The target is an IS110 family transposase from Coxiella burnetii, possibly just one domain of it: MDPPLKDGVIMRQHRISIFKKRRRSMKDIKILGVDIAKDVFQLCGIDEWGEVIYTRRVKRAQYVSTVASLKVGCVVMEACGGANHWYRTFMGMGIPTQLISPQHVKPYVKSNKNDRNDAQAIAEAASRASMRF

The starting binder is an antibody Fv: VH: EVQLVQSGAEVKKPGSSVKVSCKASGGSISNSVISWVRQAPGQGLEWMGGIVPIEGITNYAQKFQGRVTITADESTSTAYMELSSLRSEDTAVYYCARYSFYRSDGSGGDASWGQGTLVTVSS VL: NFMLTQPHSVSESPGKTVTISCTRSSGDIDLQYVYWYQQRPGSAPTTVIYRDDERPSGVPDRFSGSIDSSSNSASLTISGLKTEDEADYYCQSVEEGKLRFVFGGGTKLTVL

This is the structural model for those sequences.
């Protein structure tokens, strides 16, 4: 149970469901960042608060089925040679997808946190770009 | 609204095969998953398998692996399910269901069902 | 692999409210959509809830769906029960990483 933010909020409702969501895993994945590789793709889903709520490594053959099985607001991949194929595939399926420049992802790679998961950096970069202004 | 119309009832002998069709009208099958579900008399719904037509990706329930083949023809908006090596316990109503993918404009994500096809397997 | 567990039967009087539970045995129910289907005797299933809590056109607003993350379950709630609501109800979800569908065992709703 999260502490109350303010007395007025407490008087209206005993519990604010948005704050409960921060204490639990789970929400719709707002952004699914995907690090495209030759054989194995890294997936990192973040919620509307930027919290990581889903991670998975999938083989190339399972990529489309995995994405289609999830509640995903938007799939985001780095703009690279292989990513255009997947962009067209998901857009043909009606699944929202964006490509993001690698140079826009670099600042979000976290150094000391074993941020070997470029998928998380991609998701964070996309989240920050969508929140501009 | 997309409507799914299935082929008519069939009576089959054990050991034979049946192929059931499922035609979508009022929409395409390309932006959806087509799922096949059967229901034996007095029983619940049992998933058999499905197809994502745009990628040709199929998934089958383990129970039916090796006996079921699901295909789709996007040009006719028709999906097919073929079940081979029929047994008396395969007597059931066979349904197709179409699951449209969620779109960024908030549309899609719904599911619609065909009317069902009774397949009777008797000697 | 996971299962969706529903009560075998529920009953309630006309005008009252009933809730049918659907508990997922493993994996996070929040990450995939839950669908609810109504099947009257002799008829094909029809969708009453899609995407956890959305109603198709023509489904009355007395039908509602919800997710409870803490119990890893979904619920179908039918208020203002009518005798026409007497049917079998199925929940359905999808295996993470595959488009493998899983149906609950079904719940027979009796309106007395």
């Amino acid at each position: 149970m999260d502490p109350p933010l303010k007395d007025g909020v407490i008087m209206r409702q005993h519990r604010i469901s948005i704050f409960k969501k921060r204490r639990r895993s789970m929400k719709d994945i707002k952004i699914l960042g995907v690090d495209i590789a030759k054989d194995v793709f890294q997936l990192c889903g973040i919620d509307e608060w930027g919290e990581v709520i889903y991670t998975r490594r999938v083989k190339r053959a399972q990529y489309v089925s995995t994405v289609a099985s999830l509640k995903v607001g938007c799939v985001v991949m780095e703009a690279c040679g292989g990513a255009n194929h997947w962009y067209r595939t998901f857009m043909g399926m009606g699944i929202p997808t964006q490509l993001i420049s690698p140079q826009h992802v670099k600042p979000y790679v976290k150094s000391n946190k074993n941020d070997r998961n470029d998928a998380q950096a991609i998701a964070e970069a996309a989240s920050r770009a969508s929140m501009r202004f | 609204e997309v409507q799914l119309v299935q082929s008519g009832a069939e009576v089959k002998k054990p050991g034979s095969s049946v192929k059931v069709s499922c035609k979508a009208s009022g929409g395409s099958i390309s932006n959806s998953v087509i799922s096949w579900v059967r229901q034996a008399p007095g029983q619940g719904l049992e998933w058999m398998g499905g197809i994502v037509p745009i990628e040709g990706i199929t998934n089958y329930a383990q129970k039916f692996q090796g006996r079921v083949t699901i295909t789709a023809d996007e040009s006719t908006s028709t999906a097919y399910m073929e079940l081979s090596s029929l047994r008396s316990e395969d007597t059931a109503v066979y349904y197709c269901a179409r699951y449209s993918f969620y779109r960024s404009d908030g549309s899609g994500g719904d599911a619609s069902w065909g009317q069902g096809t009774l397949v009777t397997v008797s000697s | 692999n996971f299962m969706l567990t529903q009560p075998h039967s529920v009953s309630e009087s006309p005008g009252k409210t009933v809730t049918i539970s659907c508990t997922r045995s493993s994996g996070d129910i929040d990450l995939q959509y839950v669908y609810w289907y109504q099947q009257r005797p002799g008829s094909a299933p029809t969708t009453v809830i899609y995407r956890d809590d959305e109603r198709p056109s023509g489904v009355p607003d007395r039908f509602s769906g919800s997710i409870d993350s803490s119990s890893n379950s979904a619920s179908l709630t039918i208020s203002g029960l009518k005798t026409e609501d007497e049917a079998d109800y199925y929940c359905q979800s999808v295996e993470e990483g595959k488009l493998r569908f899983v149906f609950g065992g079904g719940t027979k709703l009796t309106v007395l």

The site combines a target helix running through Val64, Ser65, Ala68 and Ser69, a second helix bearing Thr89 and Met93, a strand with Tyr54 and Arg56, and loop residues including Ile29 and Lys71. The heavy chain gathers mainly around Met93, while the light chain covers Ser69, Lys71 and the strand.

Binder residues carry H: or L: for the heavy or light chain, each numbered sequentially, and target residues have no prefix. Structures and outcomes alike are computed, so every verdict on binding is a prediction from a modeled interface, not a measurement. Each mutant is made from, and compared with, the incumbent: the best design so far.

## Mutant 1

What does H:F101Y/L:L99T do to the starting design?

Prediction: Predicted affinity decreases, and the start remains the incumbent. H:Phe101 in CDR-H3 rests against Met93, and L:Leu99 in CDR-L3 lies across Ser65, Ala68 and Ser69. Both edits bring a hydroxyl into a nonpolar side chain's place, but the mutant has no reliable pose to show which matters.

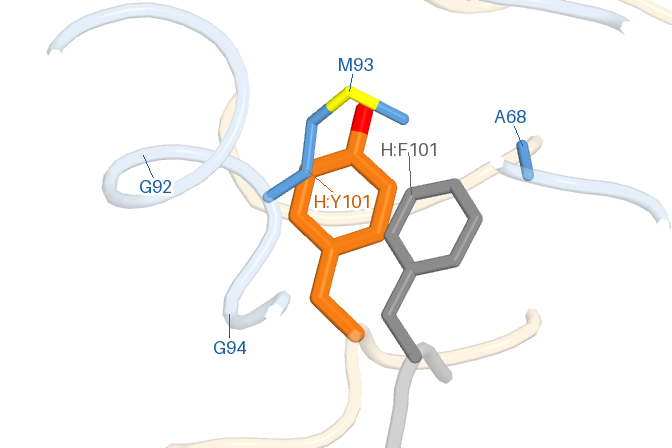
H:F101Y beside target Ala68, Gly92, Met93 and Gly94, with the old side chain gray, the new one orange and target residues blue. The close-ups each come from a single predicted structure, whose polar contacts are dashed; the text follows the consensus of the predictions, so the two can differ.

## Mutant 2

How does L:K98S, in CDR-L3, fare?

Prediction: Predicted affinity increases, making this the incumbent. The lysine only grazes Ser65 and Ser69, and the serine just brushes Ser65. Elsewhere, H:Glu55 gains contact with Val64. Shedding a long, charged side chain with no partner may help, though the contacts offer little explanation.

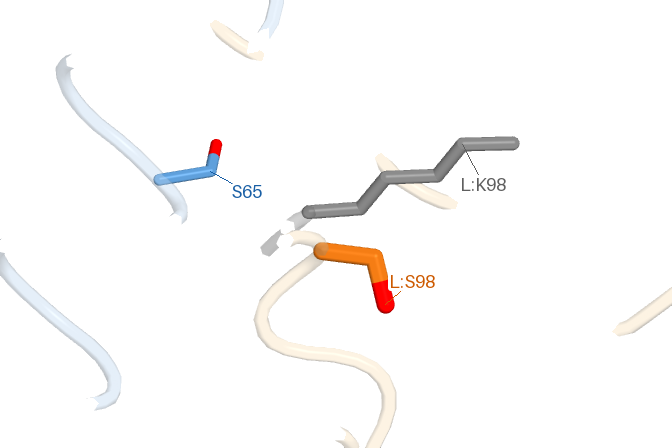
L:K98S next to target Ser65.

## Mutant 3

What follows from L:Y33E/L:S98K?

Prediction: Predicted affinity decreases sharply. L:Tyr33 in CDR-L1 lies against Lys71. Glutamate could in principle pair with that lysine, but no dependable pose emerges. The second edit undoes the previous gain, so losing the ring cannot take all the blame.

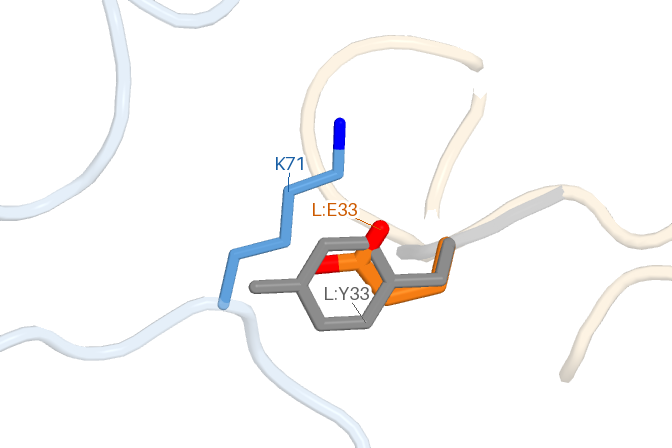
L:Y33E near target Lys71, with the mutant laid onto the incumbent's pose.

## Mutant 4

Where does H:E55Y/L:Q32L lead?

Prediction: Predicted affinity increases, and both edits carry forward. In CDR-H2, H:Glu55 touches Val64 and hydrogen-bonds to Thr89; the tyrosine bonds to the Thr89 backbone and leans on Thr89 and Met93. In CDR-L1, leucine settles against Ser69 and Leu70, which glutamine only skims. The pose shifts, and H:Ile54 loses Gly92 and Met93. Better nonpolar packing at either edited position could explain the gain.

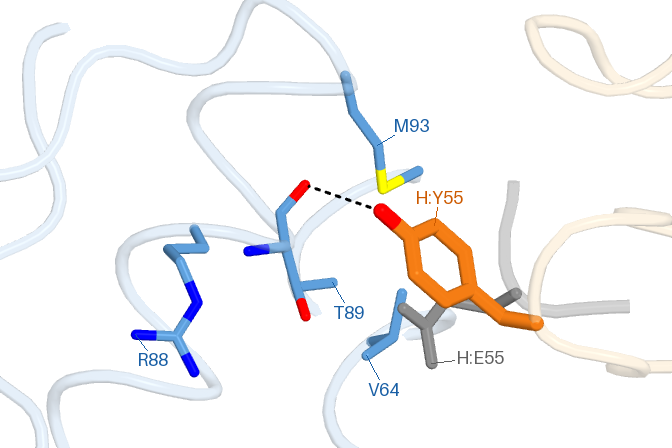
H:E55Y among target Val64, Arg88, Thr89 and Met93.

## Mutant 5

What happens with H:F101Y/L:L32D?

Prediction: There is a large decrease in predicted affinity. The incumbent has H:Phe101 on Met93 and L:Leu32 on Ser69 and Leu70, while the mutant cannot be placed with confidence. A carboxylate beside Leu70 may be costly to strip of water, although the tyrosine could contribute too.

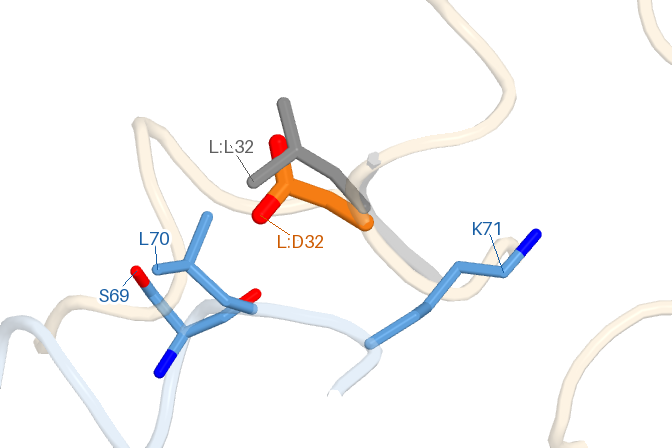
L:L32D superimposed on the incumbent's pose, by target Ser69, Leu70 and Lys71.

## Mutant 6

And L:L32Y on its own?

Prediction: Predicted affinity decreases steeply. Tyrosine still meets Ser69 and Leu70, but the binder moves, losing the salt bridge from L:Asp28 to Lys27 and the packing of L:Glu96 against Tyr54. The ring seems to fit only at its neighbors' expense.

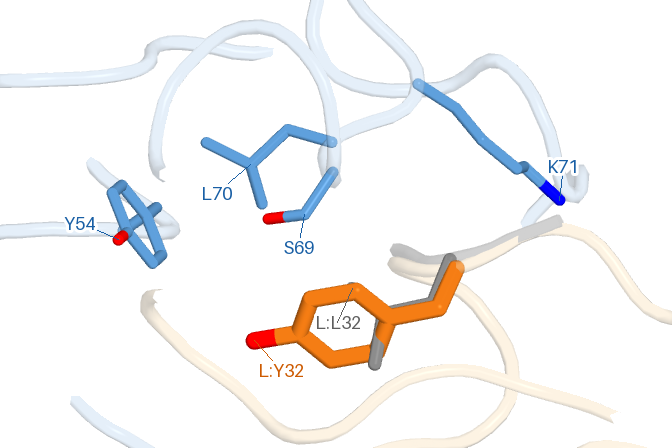
L:L32Y with target Tyr54, Ser69, Leu70 and Lys71.

## Mutant 7

What is the effect of L:L99A?

Prediction: Predicted affinity decreases greatly. Leucine spans Ser65, Ala68 and Ser69, whereas alanine reaches only Ser65. As a lone edit, this suggests that covering that turn of the helix matters a good deal.

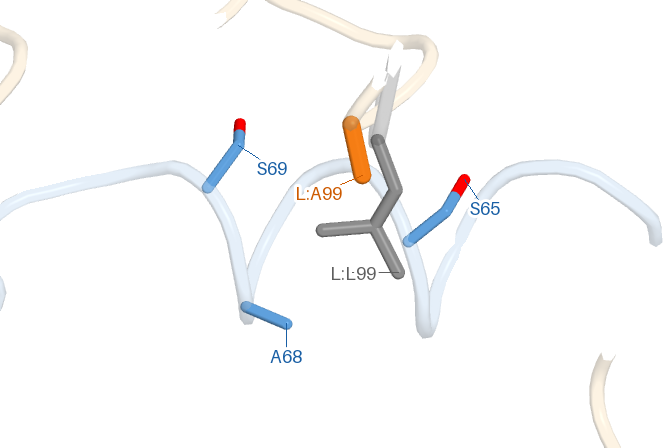
L:L99A against target Ser65, Ala68 and Ser69.

## Mutant 8

How does H:I57Q/L:Y33D compare?

Prediction: The pair brings a large decrease in predicted affinity. H:Ile57 in CDR-H2 sits on Val64, and L:Tyr33 on Lys71. Polar replacements plausibly sacrifice packing at both places, but the new pose is too uncertain to confirm it.

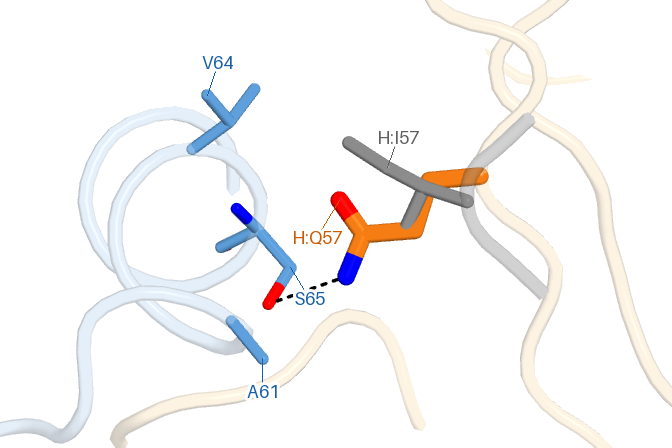
H:I57Q near target Ala61, Val64 and Ser65.

## Mutant 9

What about L:Y33W/L:E96M?

Prediction: Predicted affinity decreases by a wide margin. The edits enlarge the ring beside Lys71 and remove a CDR-L3 glutamate that touches Tyr54 and, in the starting design, pairs with Arg56. Crowding or lost charge could be responsible; no trustworthy pose distinguishes them.

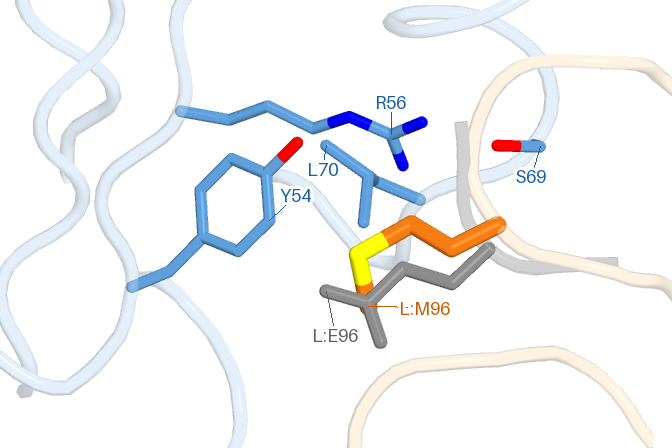
L:E96M with target Tyr54, Arg56, Ser69 and Leu70.

## Mutant 10

What do two glutamines, L:D52Q/L:L99Q, bring?

Prediction: Predicted affinity decreases strongly. L:Asp52 in CDR-L2 forms a salt bridge with Lys71, which a neutral amide cannot reproduce. The other edit makes the side chain over Ala68 polar. Either could hurt, and the mutant's placement is unresolved.

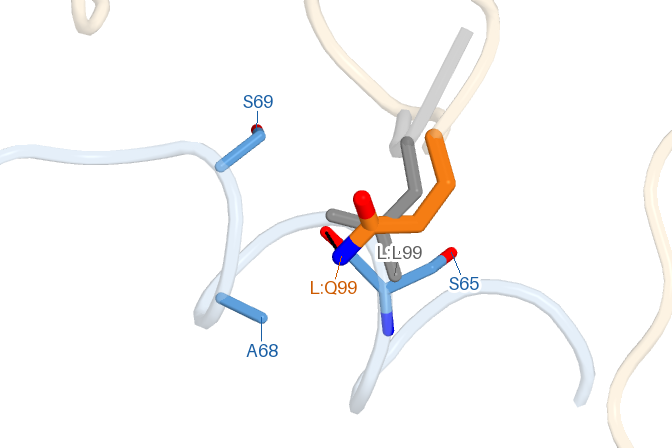
L:L99Q beside target Ser65, Ala68 and Ser69.

## Mutant 11

Which way does L:L99V go?

Prediction: Predicted affinity decreases. The pose shifts, and leucine's hold on Ser65, Ala68 and Ser69 dwindles to a glancing touch on Ser65. Valine is nonpolar but shorter, so reach appears to matter here along with hydrophobicity.

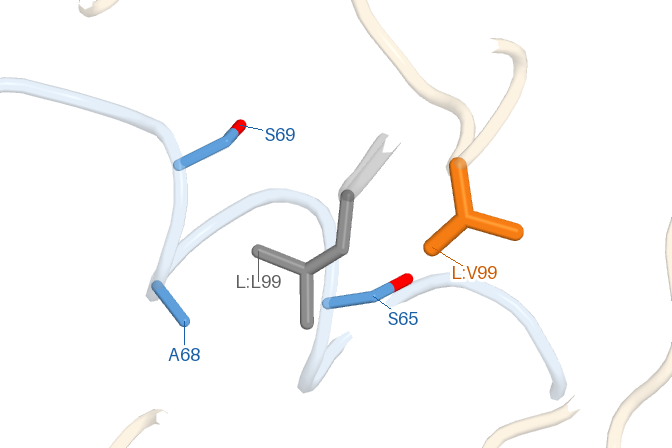
L:L99V facing target Ser65, Ala68 and Ser69.

## Mutant 12

How do two tyrosines, L:D52Y/L:L99Y, fare?

Prediction: A steep decrease in predicted affinity follows. The charge that pairs with Lys71 is gone, and a bulky ring replaces the leucine on the helix. With no credible pose, crowding there is only a possibility.

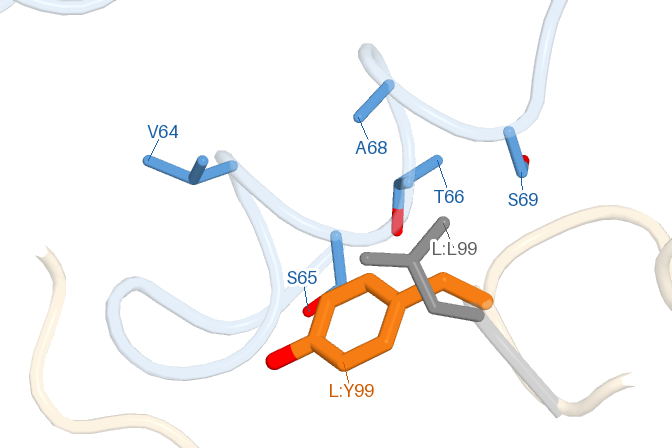
L:L99Y laid onto the incumbent's pose, along target Val64, Ser65, Thr66, Ala68 and Ser69.

## Mutant 13

What comes of H:Y55P/H:Y102D?

Prediction: Predicted affinity increases, and this mutant becomes the incumbent. Proline gives up tyrosine's hydrogen bond to the Thr89 backbone but nestles against Val64 as well as Thr89 and Met93. In CDR-H3, H:Asp102 stays at the fringe of Met93 and Gly94, like the tyrosine before it. H:Asn31 now reaches Met93, and H:Phe101 reaches Ala68. The compact proline may let the heavy chain seat more snugly, though neither edit is tested alone.

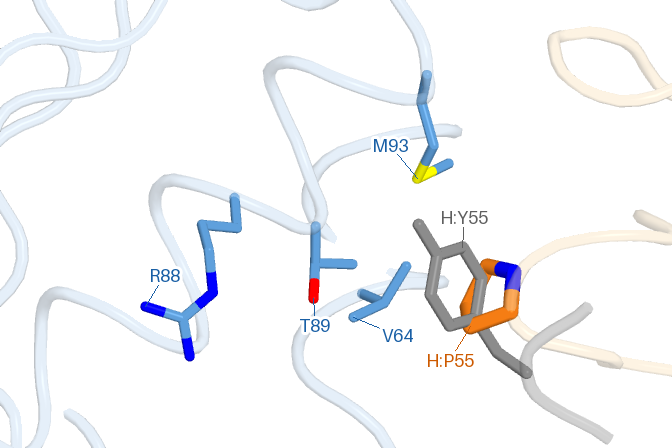
H:Y55P among target Val64, Arg88, Thr89 and Met93.

## Mutant 14

What does H:F101Y do by itself?

Prediction: Predicted affinity decreases. Either ring contacts Ala68 and Met93. H:Asn31 loses Met93, while H:Asp102 gains Gly94 and L:Asp30 forms a salt bridge with Lys27. These mixed changes do not explain the result, but the hydroxyl may be ill suited to so nonpolar a patch.

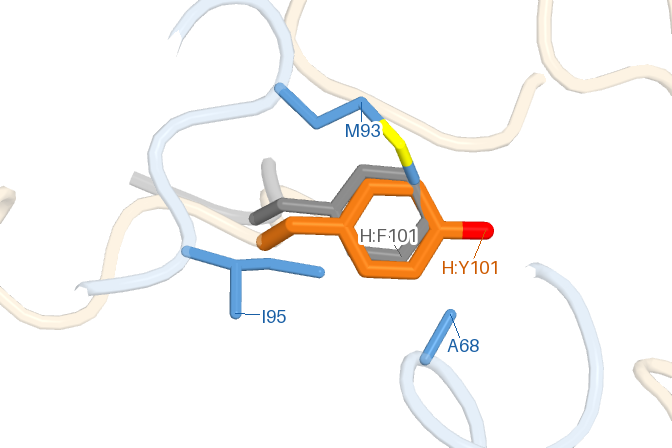
H:F101Y with target Ala68, Met93 and Ile95.

## Mutant 15

Where does H:F101K/L:L31Y land?

Prediction: Here predicted affinity decreases. Lysine trades the ring's packing on Ala68 and Met93 for a hydrogen bond to the Ala68 backbone. In CDR-L1, tyrosine keeps leucine's contacts with Ile29 and Tyr54 and its backbone bond to Lys71, adding Lys27 and Ile53, including a bond to the Ile53 backbone. Meanwhile H:Asn31 loses Met93, H:Pro55 loses Thr89 and L:Leu32 loses Leu70. The lost packing may outweigh the additions.

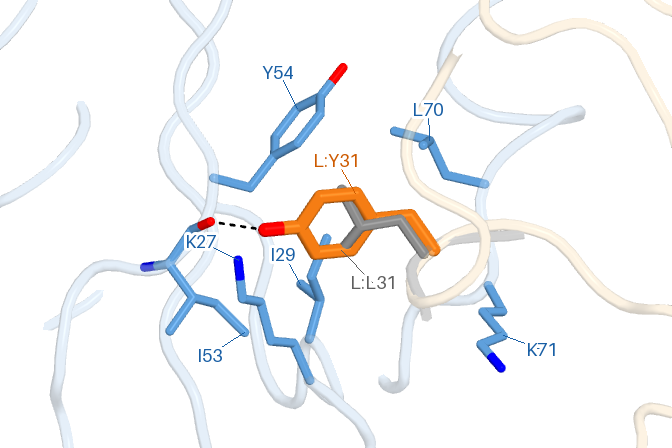
L:L31Y amid target Lys27, Ile29, Ile53, Tyr54, Leu70 and Lys71.

## Mutant 16

What results from L:D30E/L:L99S?

Prediction: Predicted affinity decreases sharply. In CDR-L1, glutamate keeps aspartate's contact with Lys27 and backbone bond to Lys71, and adds a hydrogen bond to the Lys27 backbone. Serine, however, makes no lasting contact where leucine covers Ala68 and Ser69. The binder shifts: H:Arg103 gains backbone bonds, but H:Pro55 leaves Thr89 and Met93, and H:Ile57 leaves Val64. Given the single edits at L:Leu99, its loss is the likelier cause.

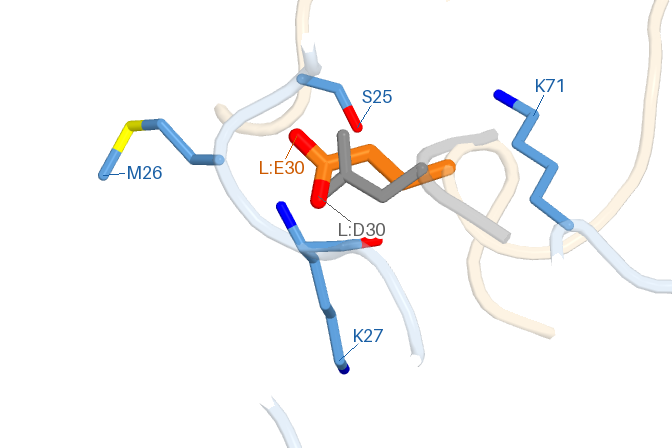
L:D30E near target Ser25, Met26, Lys27 and Lys71.

## What this target wants

The best design overall is mutant 13, with a large increase in predicted affinity over the start and a confidently modeled interface. It carries H:E55P/H:Y102D/L:Q32L/L:K98S.

Its sequence is: VH: EVQLVQSGAEVKKPGSSVKVSCKASGGSISNSVISWVRQAPGQGLEWMGGIVPIPGITNYAQKFQGRVTITADESTSTAYMELSSLRSEDTAVYYCARYSFDRSDGSGGDASWGQGTLVTVSS VL: NFMLTQPHSVSESPGKTVTISCTRSSGDIDLLYVYWYQQRPGSAPTTVIYRDDERPSGVPDRFSGSIDSSSNSASLTISGLKTEDEADYYCQSVEEGSLRFVFGGGTKLTVL

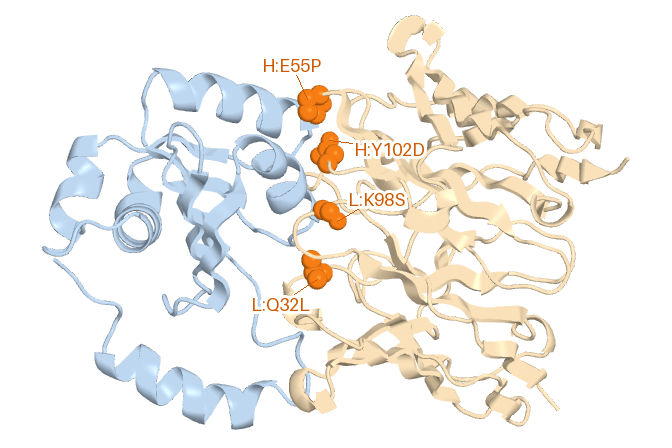
The whole final complex, with the target pale blue, the binder pale orange and side chains that differ from the start as orange spheres.

The predictions favor nonpolar side chains of closely matched size around Ala68, Ser69, Leu70 and Met93. Single edits give the clearest support to L:Leu99 on the helix, L:Leu32 against Ser69 and Leu70, and H:Phe101 between Ala68 and Met93. At the rim, they favor the small L:Ser98 over lysine.

The evidence is less direct for positions changed only in pairs. There the predictions favor compact H:Pro55, together with H:Asp102, and retaining H:Ile57 on Val64 and L:Leu31 on Ile29 and Tyr54. They also favor keeping the partners of the target's basic residues: acidic L:Asp52 and aromatic L:Tyr33 at Lys71, and L:Glu96 at Arg56.

By the same predictions, avoid shortening L:Leu99, enlarging L:Leu32 to tyrosine or adding a hydroxyl to H:Phe101, and be wary of polar replacements at all three. On this modeled surface, an extra hydrogen bond does not seem to repay lost packing.